The target was a bacterial acylphosphatase: MKAFFARVEGRVQGVGFRYSCLQKARALGLVGWVRNTPDGAVEVYAEGPEAALEELARWLHKGPLYAQVLNVEIRPMQPTATHHEFRIAY

The starting antibody Fv, with its heavy (H:) and light (L:) chains each numbered sequentially, was: VH: QVQLVQSGAEVKKPGASVKVSCKASGYTFTLLATHWVRQAPGQGLEWMGRIIFYTGNTKYAPRLQDRVTMTRDTSTSTVYMELSSLRSEDTAVYYCAREDSVDKYYWGQGTTVTVSS VL: DVVMTQSPLSLPVTLGQPASISCKSSQSVTPPPGLIFLNWFQQRPGQSPRRLIYEGSRRSSGVPDRFSGSGSGTDFTLKISRVEAEDVGVYYCMQDFQYPYTFGQGTRLEIK

Predicted complex (target, then binder):
Amino acid sequence: MKAFFARVEGRVQGVGFRYSCLQKARALGLVGWVRNTPDGAVEVYAEGPEAALEELARWLHKGPLYAQVLNVEIRPMQPTATHHEFRIAY
Amino acid sequence: QVQLVQSGAEVKKPGASVKVSCKASGYTFTLLATHWVRQAPGQGLEWMGRIIFYTGNTKYAPRLQDRVTMTRDTSTSTVYMELSSLRSEDTAVYYCAREDSVDKYYWGQGTTVTVSS
Amino acid sequence: DVVMTQSPLSLPVTLGQPASISCKSSQSVTPPPGLIFLNWFQQRPGQSPRRLIYEGSRRSSGVPDRFSGSGSGTDFTLKISRVEAEDVGVYYCMQDFQYPYTFGQGTRLEIK
């Protein structure tokens, strides 16, 4: 069980990013959350197997069809083991 | 285990540039950032900026943004920090550092840069 | 910029006694929900820094359990339960929540 926090910058709000991230993370069996930030970025927290986390991390560099991802900052985290689903947070 | 090995000490005159290298050995997660931190004699630590090895994307401290450039060479697992228009206050030990896993954080051995007329 | 303020800046301690170092940030370094972007580094004389604590309270690999971190929001503490001779050095807190990353001024720990 591993975890990371990611900040995704670019044209990433208003393009279905959070919904696509939710679907991708659930398909990978990851738990955690995704949210929009007031300054226009998307933040992701994910817990799960390392291989699934790496696949999500690579997907974050692409995003959904109409996103324009300019930067992804990933920080390894100690899993909290308090999450039971992947959800959109506010 | 990761080791970060930096290039050797440099002596420069004001107005010159310096380019410090930081080579990683061992397994590394290339999606993570490498940071540059400097320490003037008798002073604390100052974050200069970071580069994400996988993408080459950079962020610089605002007070250095006009003078600092960070690059990487994926074939040699090396990052570079270049500081231009050197001043005497740039005399410092320059470190590269990276978080390679949640419980592992690595620092290079440091590179002394002396700027004197 | 997030300003990190340490106290004390100089900390003489008797061998075997506890030590405590405070770090305060000018704004919260704990974004929702509950992540803590606060680290503690130790720099022994003549050496590169090493990380002691991440996420406010978690010990990095190989760090003795006499080191502990606590705090949240803007107020953080590093404690050494029993100071040993090898603990001499300068201790820095650092926030890695937002750019530019910033360090505290450092606390010099010495054996008196």
């Amino acid at each position: 069980m591993k975890a990371f926090f990611a900040r995704v910058e670019g044209r990433v709000q208003g393009v279905g990013f959070r919904y696509s991230c939710l679907q991708k993370a659930r398909a990978l069996g990851l738990v955690g959350w995704v949210r929009n930030t007031p300054d226009g970025a998307v933040e992701v927290y994910a817990e799960g197997p390392e291989a699934a986390l790496e696949e999500l991390a690579r997907w974050l560099h692409k995003g959904p069809l109409y996103a324009q991802v300019l930067n992804v900052e990933i920080r390894p985290m100690q899993p909290t083991a308090t999450h039971h689903e992947f959800r959109i947070a506010y | 285990q990761v080791q970060l090995v930096q290039s050797g000490a440099e002596v420069k005159k004001p107005g010159a540039s310096v380019k410090v290298s930081c080579k990683a050995s061992g397994y590394t997660f290339t999606l993570l950032a490498t940071h540059w931190v400097r320490q003037a004699p008798g002073q604390g630590l100052e974050w200069m900026g970071r580069i994400i090895f996988y993408t080459g994307n950079t962020k610089y401290a605002p007070r250095l943004q006009d003078r600092v450039t960070m690059t990487r060479d994926t074939s040699t697992s090396t990052v570079y920090m270049e500081l231009s228009s050197l001043r005497s206050e740039d005399t410092a030990v320059y470190y590269c550092a990276r978080e390679d896993s949640v419980d592992k954080y690595y620092w290079g051995q440091g590179t002394t840069v002396t700027v004197s007329s | 910029d997030v300003v990190m303020t340490q106290s004390p800046l100089s900390l003489p301690v008797t061998l075997g006694q506890p030590a405590s170092i405070s770090c305060k940030s000018s704004q919260s370094v704990t974004p929702p929900p509950g992540l803590i972007f606060l680290n503690w580094f130790q720099q022994r004389p003549g050496q590169s820094p090493r990380r002691l604590i991440y996420e406010g309270s978690r010990r990095s690999s190989g760090v003795p359990d006499r080191f502990s971190g606590s705090g949240s929001g803007t107020d953080f503490t590093l404690k050494i339960s029993r100071v040993e001779a090898e603990d001499v050095g300068v201790y820095y807190c650092m926030q890695d929540f937002q750019y530019p990353y910033t360090f505290g001024q450092g606390t010099r720990l010495e054996i008196k």

All structures were computed, and every statement about binding is a prediction drawn from a modelled interface, not a measurement.

The first mutant, H:Thr30Asp/L:Arg58Tyr, made the modelled interaction much stronger than that of the starting design. In CDR-H1, H:Thr30 had made no lasting contact, whereas the aspartate formed a salt bridge with Arg58 on a target helix. In CDR-L2, the new tyrosine lay against target Gln78, as the arginine had. The added charge pair offered the simplest explanation, although neither change was tested alone. Both were carried forward.

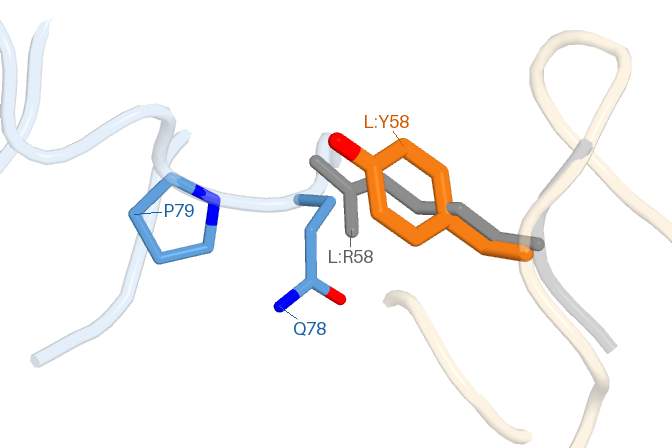
L:Arg58Tyr near target Gln78 and Pro79, with the old side chain in gray, the new one in orange and target residues in blue. The close-ups each come from a single predicted structure, whose polar contacts are dashed; the description keeps to bonds found in a majority of the models.

Adding L:Phe37Glu to the best design so far weakened predicted binding. This CDR-L1 phenylalanine had rested against Phe5 and Arg75 on the target's strands. Glutamate exchanged that packing for a salt bridge with target Arg75, and H:Asn57 gained hydrogen bonds elsewhere. The new bonds apparently could not repay the loss of nonpolar contact and the cost of partly burying a charge, and phenylalanine stayed.

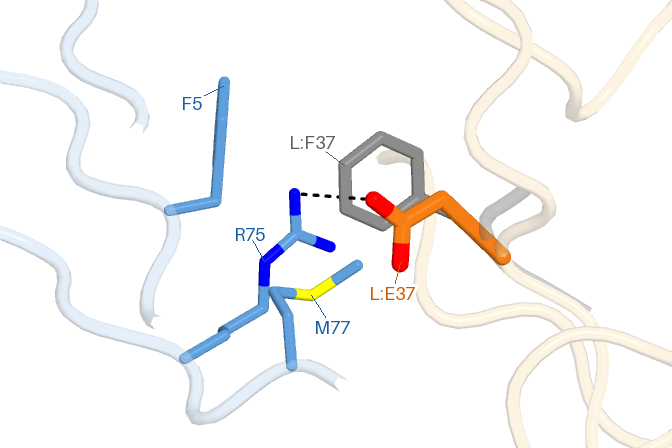
L:Phe37Glu beside target Phe5, Arg75 and Met77.

With L:Phe37Leu at the same position, predicted binding was about unchanged. Leucine kept the contact with target Arg75 but not the one with target Phe5, and a few other contacts disappeared, including a hydrogen bond from L:Tyr101. Set beside the glutamate result, this suggested that nonpolar character mattered more here than the ring itself. The change was not kept.

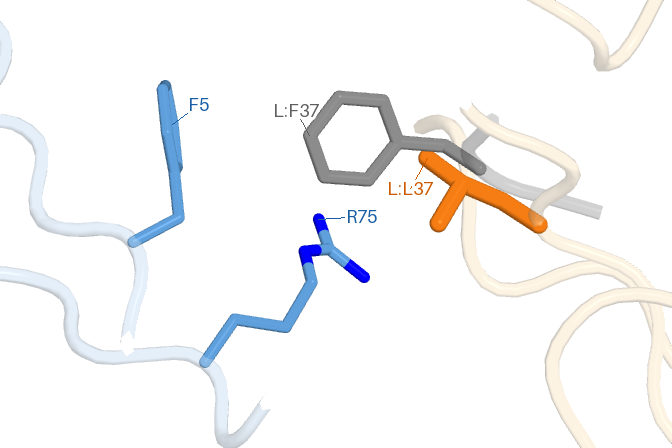
L:Phe37Leu with target Phe5 and Arg75.

In CDR-L3, L:Asp96Ile/L:Phe97Leu left the modelled interaction about as strong as before. Position L:96 hydrogen-bonded to target Arg75 through its backbone, so the bond survived a very different side chain. At L:97, phenylalanine and leucine alike only grazed that arginine. Neither side chain seemed to contribute much in this setting, and the original residues remained.

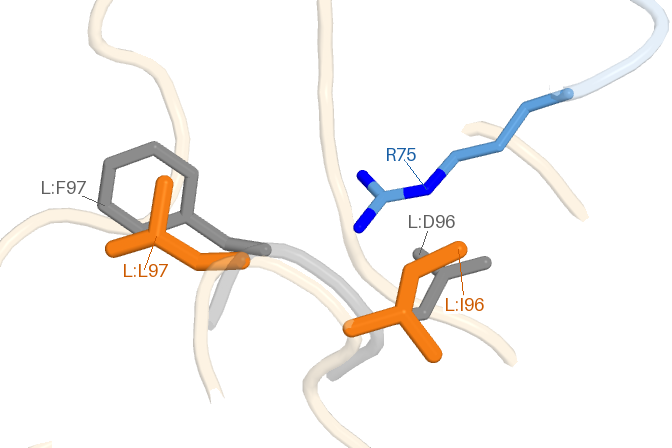
L:Asp96Ile/L:Phe97Leu next to target Arg75.

The mutant H:Tyr54Lys/H:Ser101Asp had far weaker predicted binding and was set aside. In CDR-H2, H:Tyr54 had leaned on His61 of the target helix, while lysine found no stable partner. In CDR-H3, H:Ser101 had only brushed target Pro76, and aspartate formed a salt bridge with target Lys2. Meanwhile, H:Asp30 and H:Leu31 both lost hold of target Arg58. The losses along the helix probably outweighed the new charge pair, though the effects of the two changes could not be separated.

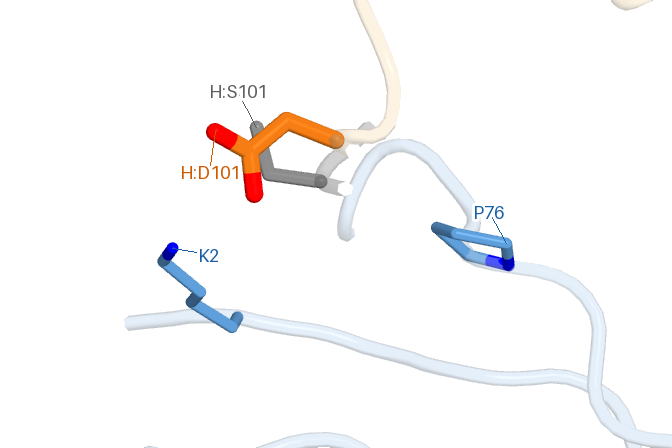
H:Ser101Asp with target Lys2 and Pro76.

The modelled interaction got weaker with H:Asp30Leu/H:Ser101Thr. Leucine could not form the salt bridge with target Arg58 and made no lasting contact of its own, and its neighbours H:Leu31 and H:Leu32 lost packing as well. Threonine at H:101 skimmed target Pro76 just as serine had. The loosening of CDR-H1 therefore looked the likelier cause, despite some contacts gained elsewhere. Neither change was retained.

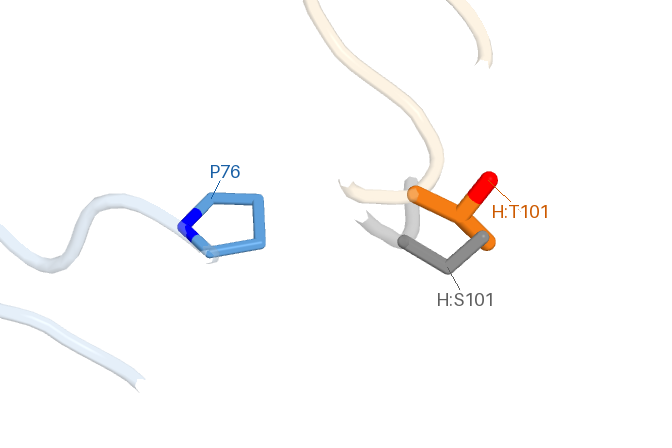
H:Ser101Thr beside target Pro76.

In CDR-L1, L:Pro33Met/L:Leu35Tyr strengthened predicted binding. Methionine lay against target Trp33, as proline had, and its long, flexible side chain may have fitted the broad indole ring more closely. At L:35, tyrosine kept the contact with target Met77 but touched target Tyr45 in place of Phe5. Other contacts came and went in both chains, so this mutant alone could not show which change helped. It became the best design so far, with both changes included.

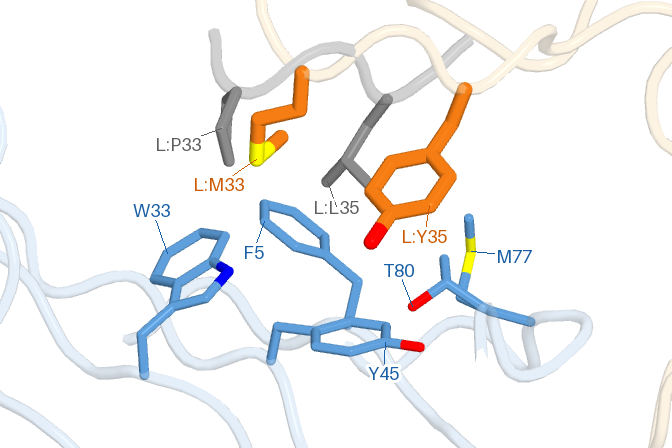
L:Pro33Met/L:Leu35Tyr among target Phe5, Trp33, Tyr45 and Met77.

H:Val102Phe, in CDR-H3, made the modelled interaction much weaker. Valine had sat against Pro76 and Met77 at the end of a target strand. Phenylalanine left both and lay against target Lys2, Glu50 and Leu53 instead. The ring was probably too large for the space that valine filled, and its new contacts seemed a poor substitute for the old ones. Valine was kept.

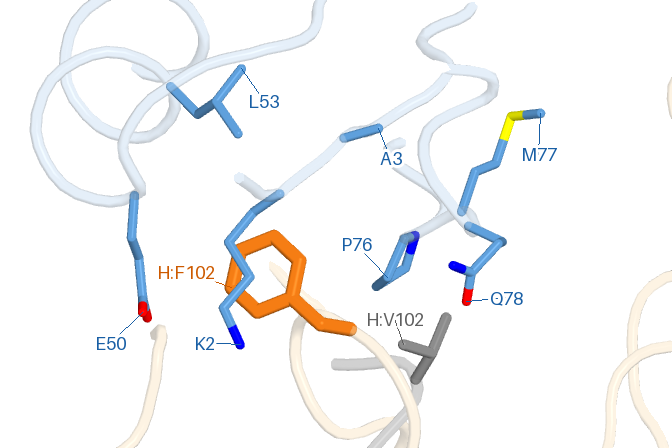
H:Val102Phe with target Lys2, Glu50, Leu53, Pro76 and Met77.

For H:Asp30Gln/H:Ile52Pro, predicted binding was far weaker. The complex could not be modelled reliably, so there were no new contacts to interpret. Beforehand, H:Asp30 had paired with target Arg58, and H:Ile52 in CDR-H2 had only lightly touched target Asn71 and Val72. Glutamine removed a charge, while proline, which restricts the backbone and lacks an amide hydrogen, might have distorted CDR-H2. The pair was dropped.

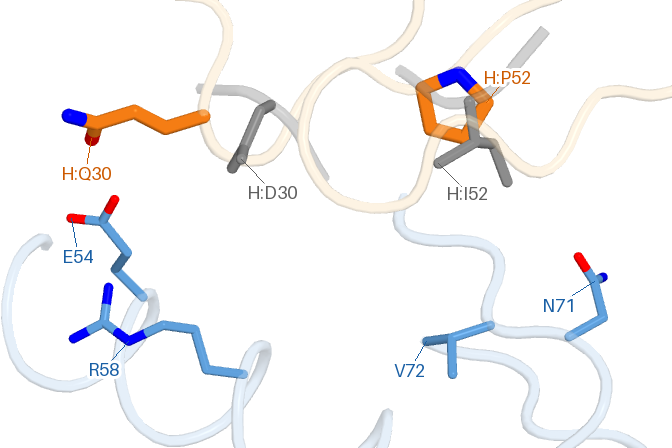
H:Asp30Gln/H:Ile52Pro with target Glu54, Arg58, Asn71 and Val72.

On its own, H:Asp30Gln gave weaker predicted binding than the best design so far. Glutamine lost the salt bridge with target Arg58 and settled on no other partner, while H:Phe29 and H:Asn57 also lost contacts. Polarity alone thus seemed unable to replace the negative charge, and aspartate stayed. Because the decline was smaller than in the preceding mutant, H:Ile52Pro had probably done additional harm there.

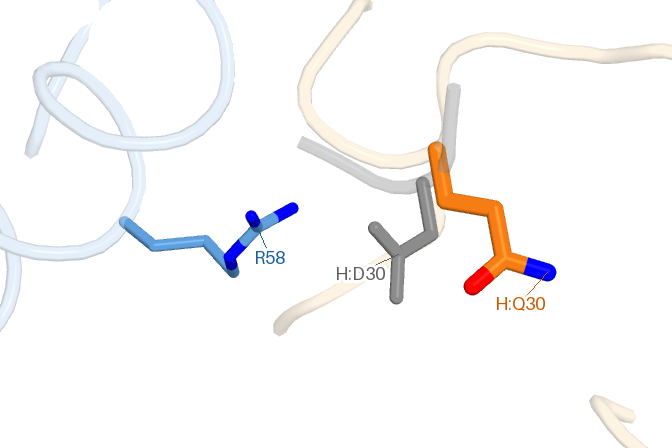
H:Asp30Gln near target Arg58.

The change H:Val102Tyr greatly weakened the modelled interaction and was not carried forward. Tyrosine still touched target Pro76, but it lost target Met77 and reached towards target Lys2, Ala3 and Glu50. Both aromatic replacements had now fared badly, with or without a hydroxyl group, which pointed to size and shape as the problem at this position.

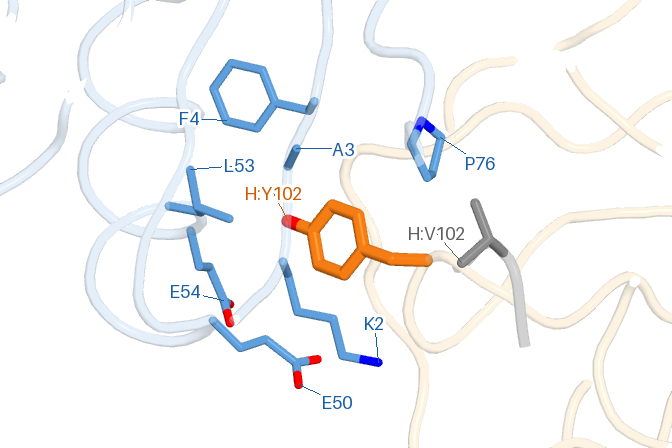
H:Val102Tyr among target Lys2, Ala3, Glu50 and Pro76.

Predicted binding became weaker with L:Glu55Gln in CDR-L2. Glutamate had packed against Gln78 in a target loop and hydrogen-bonded to its backbone. Glutamine preserved the bond and shifted its packing to target Met77, so the local contacts did not readily explain the result. Farther away, H:Asn57 lost its hydrogen bonds to target Leu70 and Asn71, which may have contributed. Glutamate remained in place.

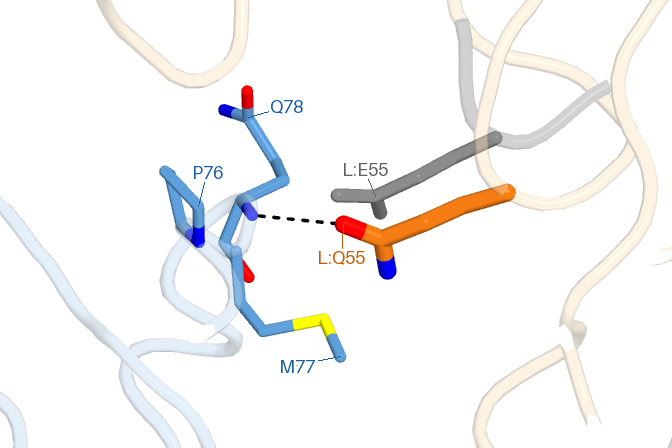
L:Glu55Gln alongside target Pro76, Met77 and Gln78.

L:Tyr35Leu, which restored the starting residue at this CDR-L1 position, made the modelled interaction stronger. Leucine kept target Met77 and touched target Phe5 in place of Tyr45. Nearby, L:Phe37 regained target Phe5 and L:Glu55 regained target Met77, as though the smaller side chain let them settle. This mutant became the best design so far. It differed from the first mutant only by L:Pro33Met, indicating that methionine had supplied the gain in the earlier pair while tyrosine had held it back.

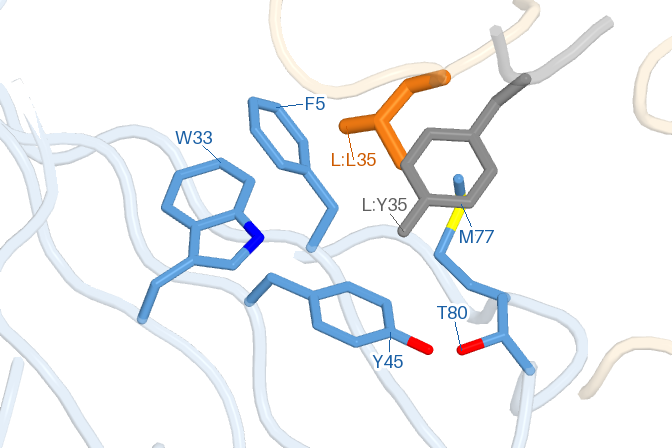
L:Tyr35Leu with target Phe5, Trp33, Tyr45 and Met77.

With H:Tyr54Asn/L:Phe37Leu, predicted binding was much weaker, and neither change was adopted. The short asparagine scarcely reached target His61, against which tyrosine had packed. Leucine at L:37 touched target Met77 instead of Phe5 and Arg75. Since L:Phe37Leu alone had made little difference, albeit in an earlier design, suspicion fell mainly on the loss of H:Tyr54. That reading also fitted the mutant with lysine at H:54.

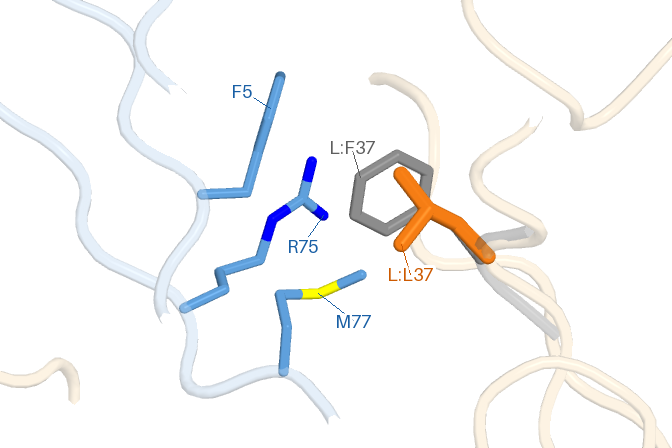
L:Phe37Leu near target Phe5, Arg75 and Met77.

The single CDR-L1 change L:Pro31Asn gave stronger predicted binding. Proline had made no persistent contact, and asparagine only grazed target Phe5 and Glu43, which hardly accounted for the gain. However, L:Leu35 now also packed against target Tyr45. Replacing a rigid proline may have allowed the loop to lie more closely against the target's strands. The change joined the best design so far.

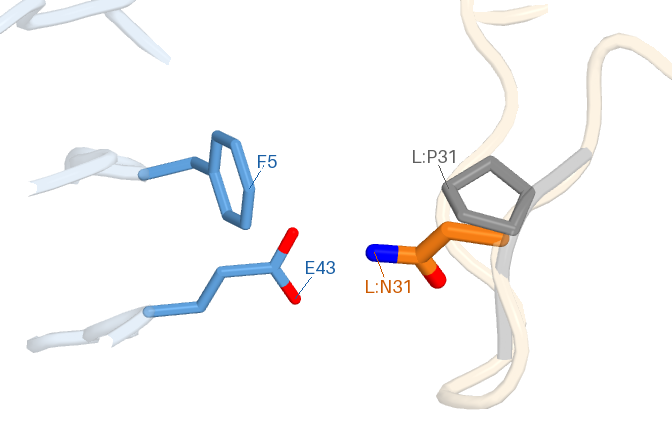
L:Pro31Asn beside target Phe5 and Glu43.

H:Arg50Tyr, in CDR-H2, left the modelled interaction essentially unchanged. Arginine had formed a salt bridge with target Glu73, whereas tyrosine packed against that glutamate and hydrogen-bonded to both it and target Asn71. Elsewhere, H:Lys59 gained a salt bridge with target Glu9 and L:Tyr99 lost its packing against target Glu73, among other shifts. Gains and losses appeared to cancel, and arginine was retained.

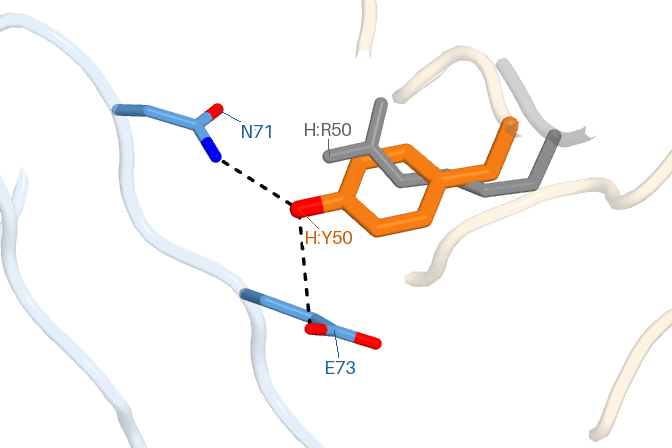
H:Arg50Tyr with target Asn71 and Glu73.

The best design overall carried H:Thr30Asp/L:Pro31Asn/L:Pro33Met/L:Arg58Tyr. Its interface was modelled with confidence, and its predicted binding was much stronger than that of the starting design.

Its sequence was: VH: QVQLVQSGAEVKKPGASVKVSCKASGYTFDLLATHWVRQAPGQGLEWMGRIIFYTGNTKYAPRLQDRVTMTRDTSTSTVYMELSSLRSEDTAVYYCAREDSVDKYYWGQGTTVTVSS VL: DVVMTQSPLSLPVTLGQPASISCKSSQSVTNPMGLIFLNWFQQRPGQSPRRLIYEGSYRSSGVPDRFSGSGSGTDFTLKISRVEAEDVGVYYCMQDFQYPYTFGQGTRLEIK

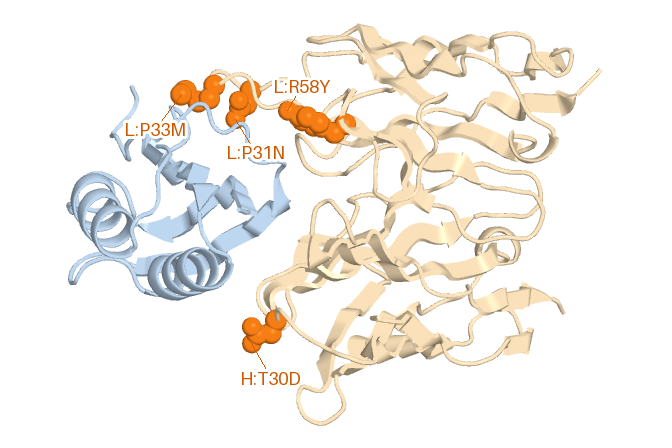
The whole final complex, with the target in pale blue, the binder in pale orange and the side chains that differ from the start as orange spheres.

Along the target's helix, the predictions favored a negative charge at H:30 to pair with target Arg58, flanked by nonpolar packing from H:Phe29 and H:Leu31. They also appeared to favor an aromatic ring at H:54 against target His61, although that position was never changed alone.

On the target's strands, they favored nonpolar side chains of suitable size: methionine at L:33 against target Trp33, leucine at L:35 among target Phe5, Tyr45 and Met77, phenylalanine or possibly leucine at L:37, and a compact valine at H:102 against target Pro76 and Met77. At L:31, asparagine was preferred to proline.

Polar contacts completed the modelled interface. Target Glu73 accepted either arginine or tyrosine at H:50, along with a hydrogen bond from L:Tyr99, while L:Asp96 and L:Tyr101 held target Arg75. Target Gln78 was met by L:Tyr54, L:Tyr58 and L:Glu55, where glutamate did better than glutamine.

The predictions argued against aromatic bulk at H:102, tyrosine at L:35, a neutral residue at H:30, glutamate at L:37 and, probably, proline at H:52. They favored a new salt bridge where it added to the existing packing, but not where it came at that packing's expense.